Target, a shikimate kinase from Eubacteriales: MNIIIIGMPNSGKTTIAYELARKIGYKAIDIDRLIEKEAGMSINEIFRKFGEEDFRRRETLACERVARLDKRVIATGGGTVMREENMNFLKNRGYVIYLKRPLEFLKTNLDTSRRPLLRAEGDPMTKLYNQRAPLFEKYCDMTMKTDKSVFLMCKEIKRRLKVQGVIK

Starting design, a 77-residue minibinder: QNKSNLSEKERKEELKNIFKEVKDYFEEHGKITPGNVSDAARKELMHIFKEHAEYEGVPYSDADFEKLLKDYKAGKQ

In silico complex, binder last:
Amino acid sequence: MNIIIIGMPNSGKTTIAYELARKIGYKAIDIDRLIEKEAGMSINEIFRKFGEEDFRRRETLACERVARLDKRVIATGGGTVMREENMNFLKNRGYVIYLKRPLEFLKTNLDTSRRPLLRAEGDPMTKLYNQRAPLFEKYCDMTMKTDKSVFLMCKEIKRRLKVQGVIK
Amino acid sequence: QNKSNLSEKERKEELKNIFKEVKDYFEEHGKITPGNVSDAARKELMHIFKEHAEYEGVPYSDADFEKLLKDYKAGKQ
């Protein structure tokens, strides 16, 4: 079974995925980095050269491919939940954890240089949050508030995964 | 649940276990060794130790942390 990390941009998904994987003896995968590696270019360049729809197609292919693996902690992009097909692939043999970070903290120290949809005018983070938060709640099997250190969040996640029989 | 009803011996044992877990985390990330604990690493270690003790409901003091850190630096932890 895989562990799937969902949440808004800047919610700490990649950091949690790598530390949780270390703690439970799994390997970590970051879907956005996988897409960039396979494309030979950044997400920003994919958006600029080929548009968002091409990125979403690449994202769906990546979701399908990683969903066939086992014992992975998979960090998703903030928009992965927007396509039901992505979540159908990932949930088939995956346990979904929503990293829930309050909107005001999502905007703190936000780096938009690698996130094309967050460079738009008019408070794009709030717009994306309102659009996506219901989907994170819909798809998750567990919610984890980001109100603790990475150390303590991963300790609690591991404890809850064991109690629920998801891991050994 | 609140572990404030622990004996002093039990409390110290719990704090030793908490320190070990946090210290192992810092070592695994290359942040400390017994011979090298920077001021910045010490402050972060103290913060996460206190956070963890509060999460477990185990009473602690600055003196508890300082003793455990001293023992670690001396190779006792």

The site spans two stretches of the target, one bearing the helical residues E19 and R22, the other running from loop residues K148 and S149 into a helix with V150, F151, L152, K155 and E156.

On binder helix 1, V22 and Y25 lie against target F151, with Y25 also reaching target E19. Binder E21 and E28 form salt bridges with target K155 and R22 respectively, and H29 hydrogen-bonds to target E19 and R22. On helix 2, I48 and H52 also meet target F151, while E51 hydrogen-bonds to target S149 and Y55 to target E156. All structures and binding outcomes here are computed predictions, with no affinity measurements behind them.

## Mutant 1

Y25F, E28F and T33S weaken predicted binding relative to the starting design. The replacements remove a hydroxyl from the ring beside target E19 and F151, and the charge that pairs with target R22; binder T33 is a loop residue without stable target contact. The complex cannot be modelled reliably, leaving the cause open.

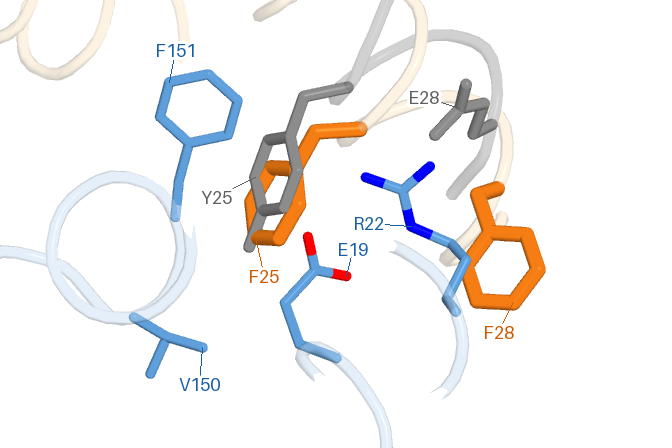
Y25F and E28F near target E19, R22, V150 and F151, with old side chains gray, new ones orange and target residues blue. These views use one predicted model apiece and draw its polar contacts as dashes; the description keeps to bonds found in a majority of the models.

## Mutant 2

With E21P, E28D and H29Y, predicted binding is much weaker. All three original residues make polar contacts, with target K155, R22 or E19, and no dependable placement emerges for the mutant. Proline removes the charge facing target K155 and may also distort helix 1.

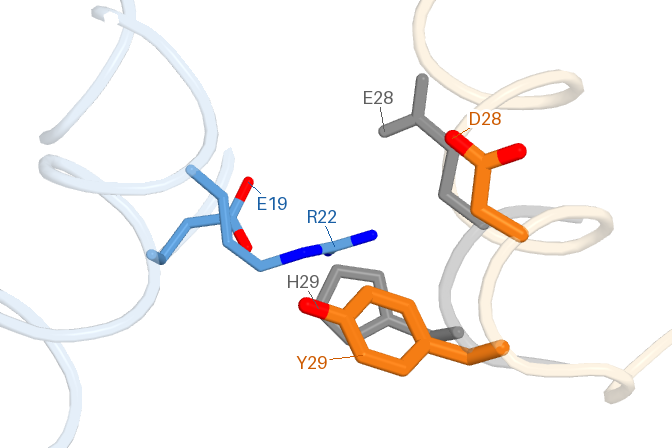
H29Y and E28D overlaid on the earlier pose, beside target E19 and R22.

## Mutant 3

E28F, D39P and H52Y give stronger predicted binding, and this mutant becomes the running best. Binder F28 rests against target R22 in place of the salt bridge. Y52 keeps contact with target F151 and K155, loses target L152, and adds a hydrogen bond to the lysine. Binder E21 now also touches target F151, while position 39 stays off the interface. The new hydrogen bond is a plausible contributor, although no replacement is tested alone.

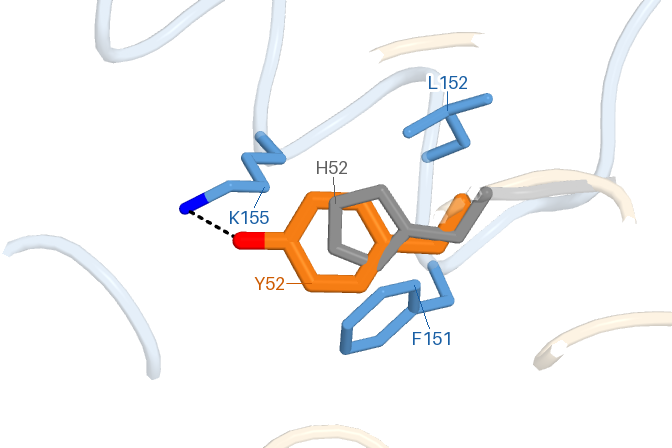
H52Y with target F151, L152 and K155.

## Mutant 4

The pair E21M and V22S makes predicted binding much weaker than that of the running best. Both original residues contact target F151. Methionine cannot keep the salt bridge to target K155, and serine offers the ring less nonpolar surface. Either could matter, but the bound arrangement is too uncertain to tell.

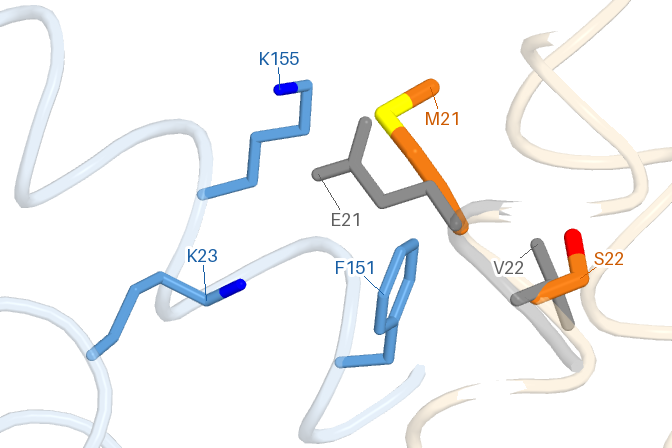
E21M and V22S superposed on the earlier pose, near target F151 and K155.

## Mutant 5

After E51L and Y55T, predicted binding is far weaker. In the running best, E51 hydrogen-bonds to both the backbone and side chain of target S149, and Y55 to target E156; both touch target L152. No reliable complex is obtained, but leucine's side chain cannot hydrogen-bond and threonine probably lacks tyrosine's reach.

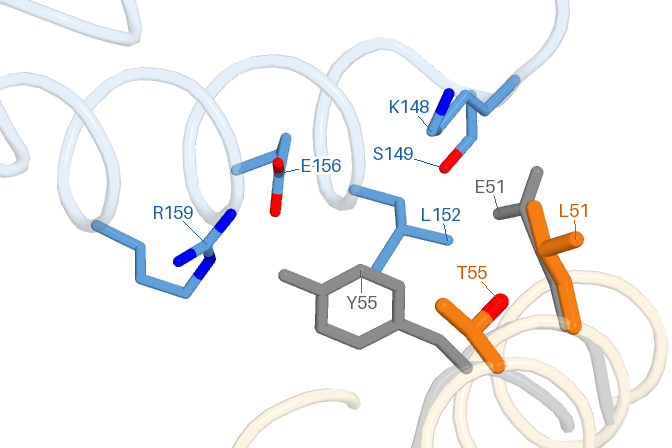
E51L and Y55T on the earlier pose, with target K148, S149, L152 and E156.

## Mutant 6

E21Y, Y25R and H29N sharply weaken predicted binding. The mutant gives up the acid paired with target K155, puts a charge where a ring meets target F151, and alters the hydrogen-bond partner of target E19. These are possible causes only, since its position on the target is unresolved.

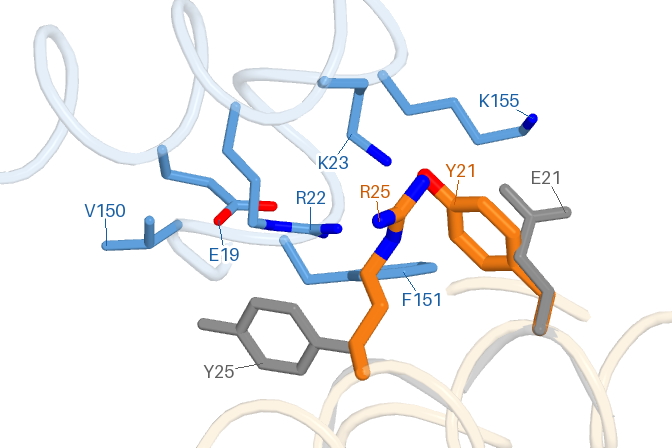
E21Y and Y25R mapped onto the earlier pose, near target E19, F151 and K155.

## Mutant 7

For V22L with E51S, predicted binding is much weaker. Binder L22 still meets target F151, but I48 no longer does. S51 loses the hydrogen bonds to target S149 and the contact with target K148, and only grazes target L152. Serine appears too short for this role, though the larger leucine may also disturb the packing.

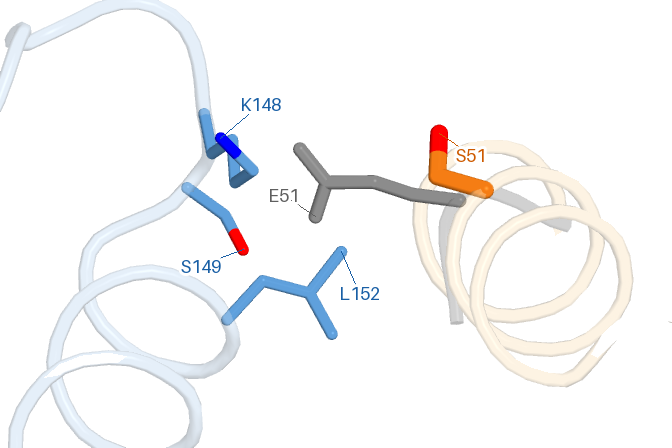
E51S beside target K148, S149 and L152.

## Mutant 8

Combining Y25I, I48T and E51M leaves predicted binding far weaker. Two side chains that cover target F151 become smaller, and methionine lacks the carboxylate that bonds to target S149. Packing and hydrogen bonding probably both suffer, although no trustworthy model shows the new contacts.

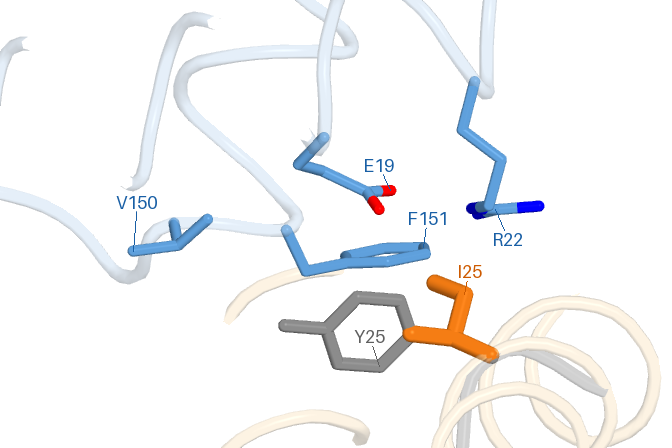
Y25I overlaid on the earlier pose, with target E19, R22, V150 and F151.

## Mutant 9

With Y25F and F26M, predicted binding is stronger, and both enter the running best. Binder F25 retains contact with target E19 and F151 and adds target V150, a nonpolar neighbour that may suit the ring without its hydroxyl. H29 gains packing against target E19, while E51 loses its contact with target K148. Position 26 has no lasting target contact before or after. Y25F also occurs in mutant 1, so any benefit from it may depend on the accompanying residues.

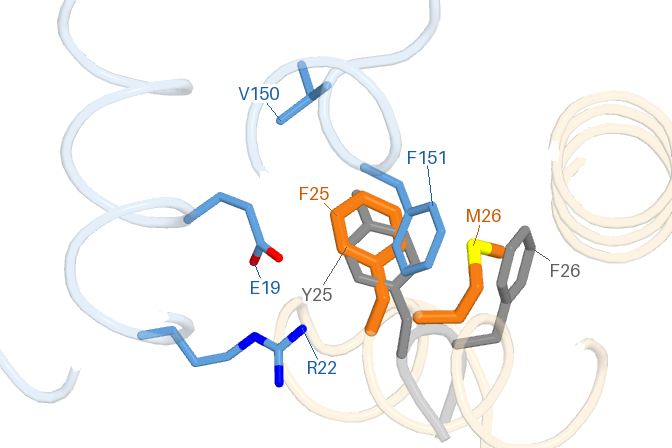
Y25F and F26M, shown with target E19, R22, V150 and F151.

## Mutant 10

E21A, Y52F and Y55E produce much weaker predicted binding. The first two remove the salt bridge and hydrogen bond to target K155, and the third puts an acid where tyrosine bonds to target E156. Lost polar contacts and charge repulsion are reasonable inferences, but the mutant cannot be placed with confidence.

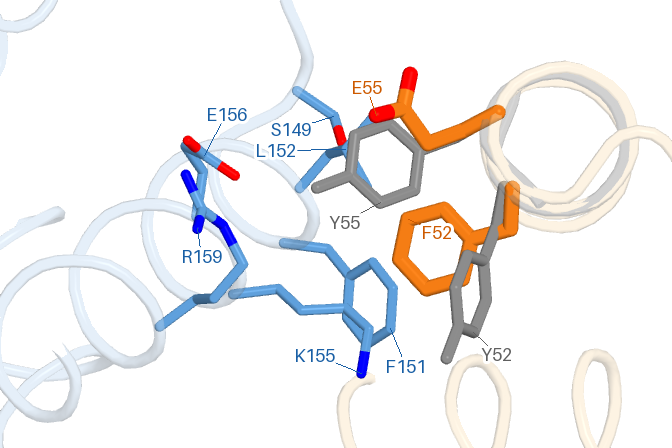
Y55E and Y52F on the earlier pose, near target F151, L152, K155 and E156.

## Mutant 11

I18M, E27V and L69F strengthen predicted binding and are carried forward. None of these positions, in binder helices 1 and 3, contacts the target consistently before or after. Binder Y52 gains contact with target L152, perhaps through a small adjustment within the binder, but the contacts do not otherwise explain the result.

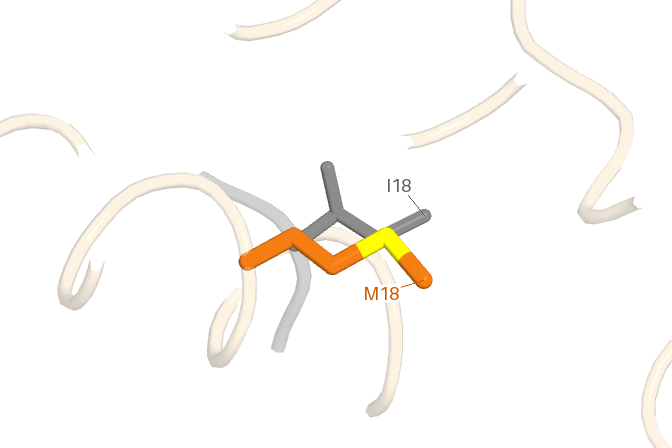
I18M, with no target residue near enough to be drawn.

## Mutant 12

For F28V, H29Y and Y52F, predicted binding is weaker than that of the running best. Binder V28 still touches target R22, and Y29 lies against target E19 and hydrogen-bonds to its backbone. F52 stays on target F151 and K155 but loses the hydrogen bond and the contact with target L152. This suggests a role for the Y52 hydroxyl without isolating it.

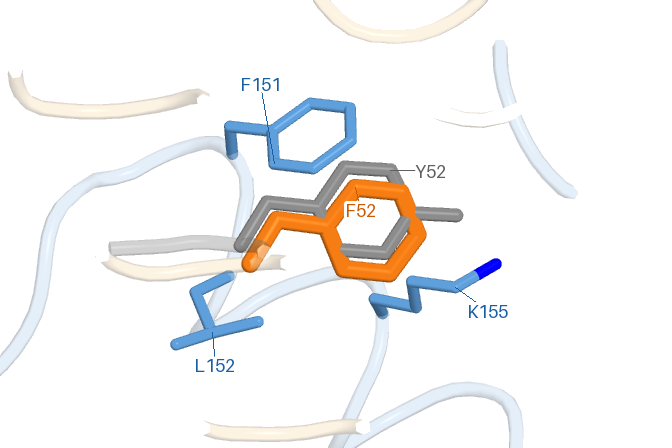
Y52F beside target F151, L152 and K155.

## Mutant 13

F28N, I48A and E51D greatly weaken predicted binding. Binder N28 only brushes target R22, A48 loses target S149 and F151, and H29 no longer bonds to target E19. D51 keeps its charge yet loses the hydrogen bonds to target S149 and scarcely reaches target L152, suggesting that length matters here.

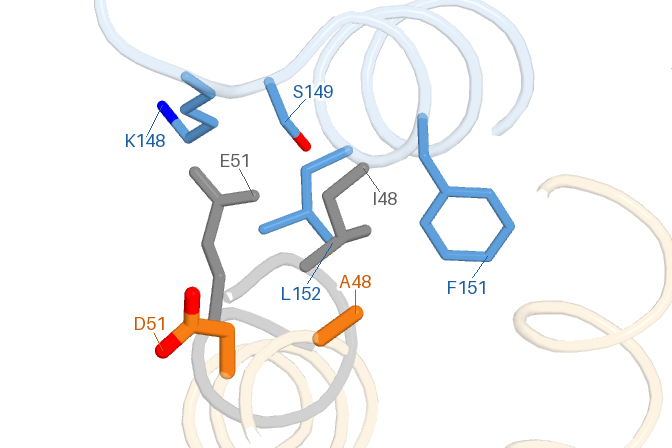
E51D and I48A with target K148, S149, F151 and L152.

## Mutant 14

With F25D, F28E and Y55E, predicted binding is far weaker, and the binder shifts on the target. D25 still touches target F151 but brings a like charge close to target E19, while E28 hardly meets target R22. E55 exchanges the contacts with target L152 and E156 for a salt bridge to target K148, which apparently cannot offset the repulsion and lost packing.

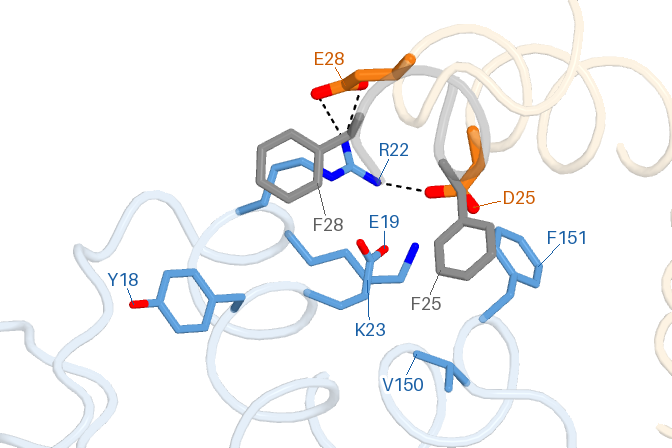
F25D and F28E near target E19, R22, V150 and F151.

## Mutant 15

F25Y, F28V and E51R result in much weaker predicted binding, with no well-defined complex. The hydroxyl returns at position 25, the ring against target R22 is lost, and a long positive side chain replaces the acid bonded to target S149. Y25 and V28 each occur in other designs with defined interfaces, making R51 the likeliest cause.

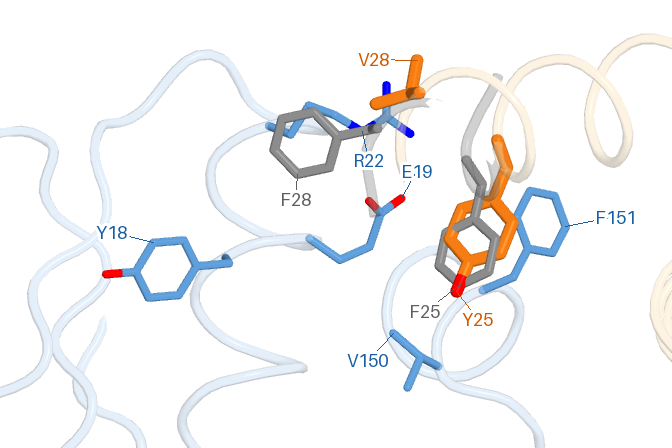
F25Y and F28V with target E19, R22, V150 and F151.

## Final design and target preferences

Mutant 11 is the best design overall, with much stronger predicted binding than the start. It carries I18M, Y25F, F26M, E27V, E28F, D39P, H52Y and L69F.

Final sequence: QNKSNLSEKERKEELKNMFKEVKDFMVFHGKITPGNVSPAARKELMHIFKEYAEYEGVPYSDADFEKLFKDYKAGKQ

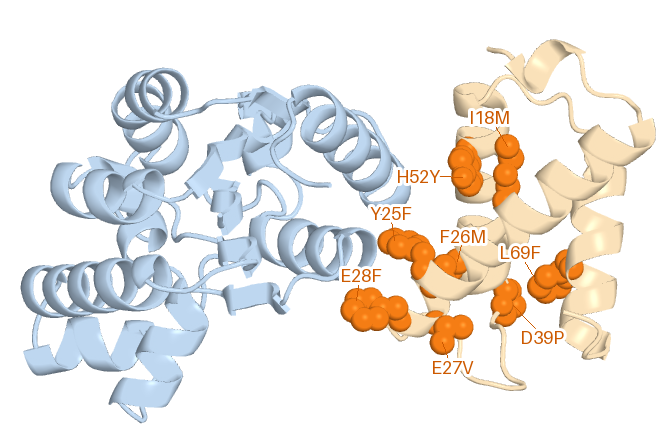
The whole final complex, with the target pale blue, the binder pale orange and side chains that differ from the start as orange spheres.

The final interface is modelled with confidence. The predictions favor enclosing target F151 with nonpolar and aromatic side chains from two helices: binder V22, F25, I48 and Y52, joined by the side chain of E21. Beside this cluster, they favor a ring at position 28 against target R22 and histidine at 29 bonding to target E19.

On helix 2, the favored polar groups are those with enough reach: glutamate at 51 for target S149, and tyrosines at 52 and 55 for target K155 and E156. All three also lie against target L152.

Every mutant that replaces binder E21, V22, I48, E51 or Y55 has much weaker predicted binding, although each carries other replacements too. The predictions argue against shrinking the side chains around target F151, placing a charge at position 25, and shortening, neutralizing or reversing the acid at position 51.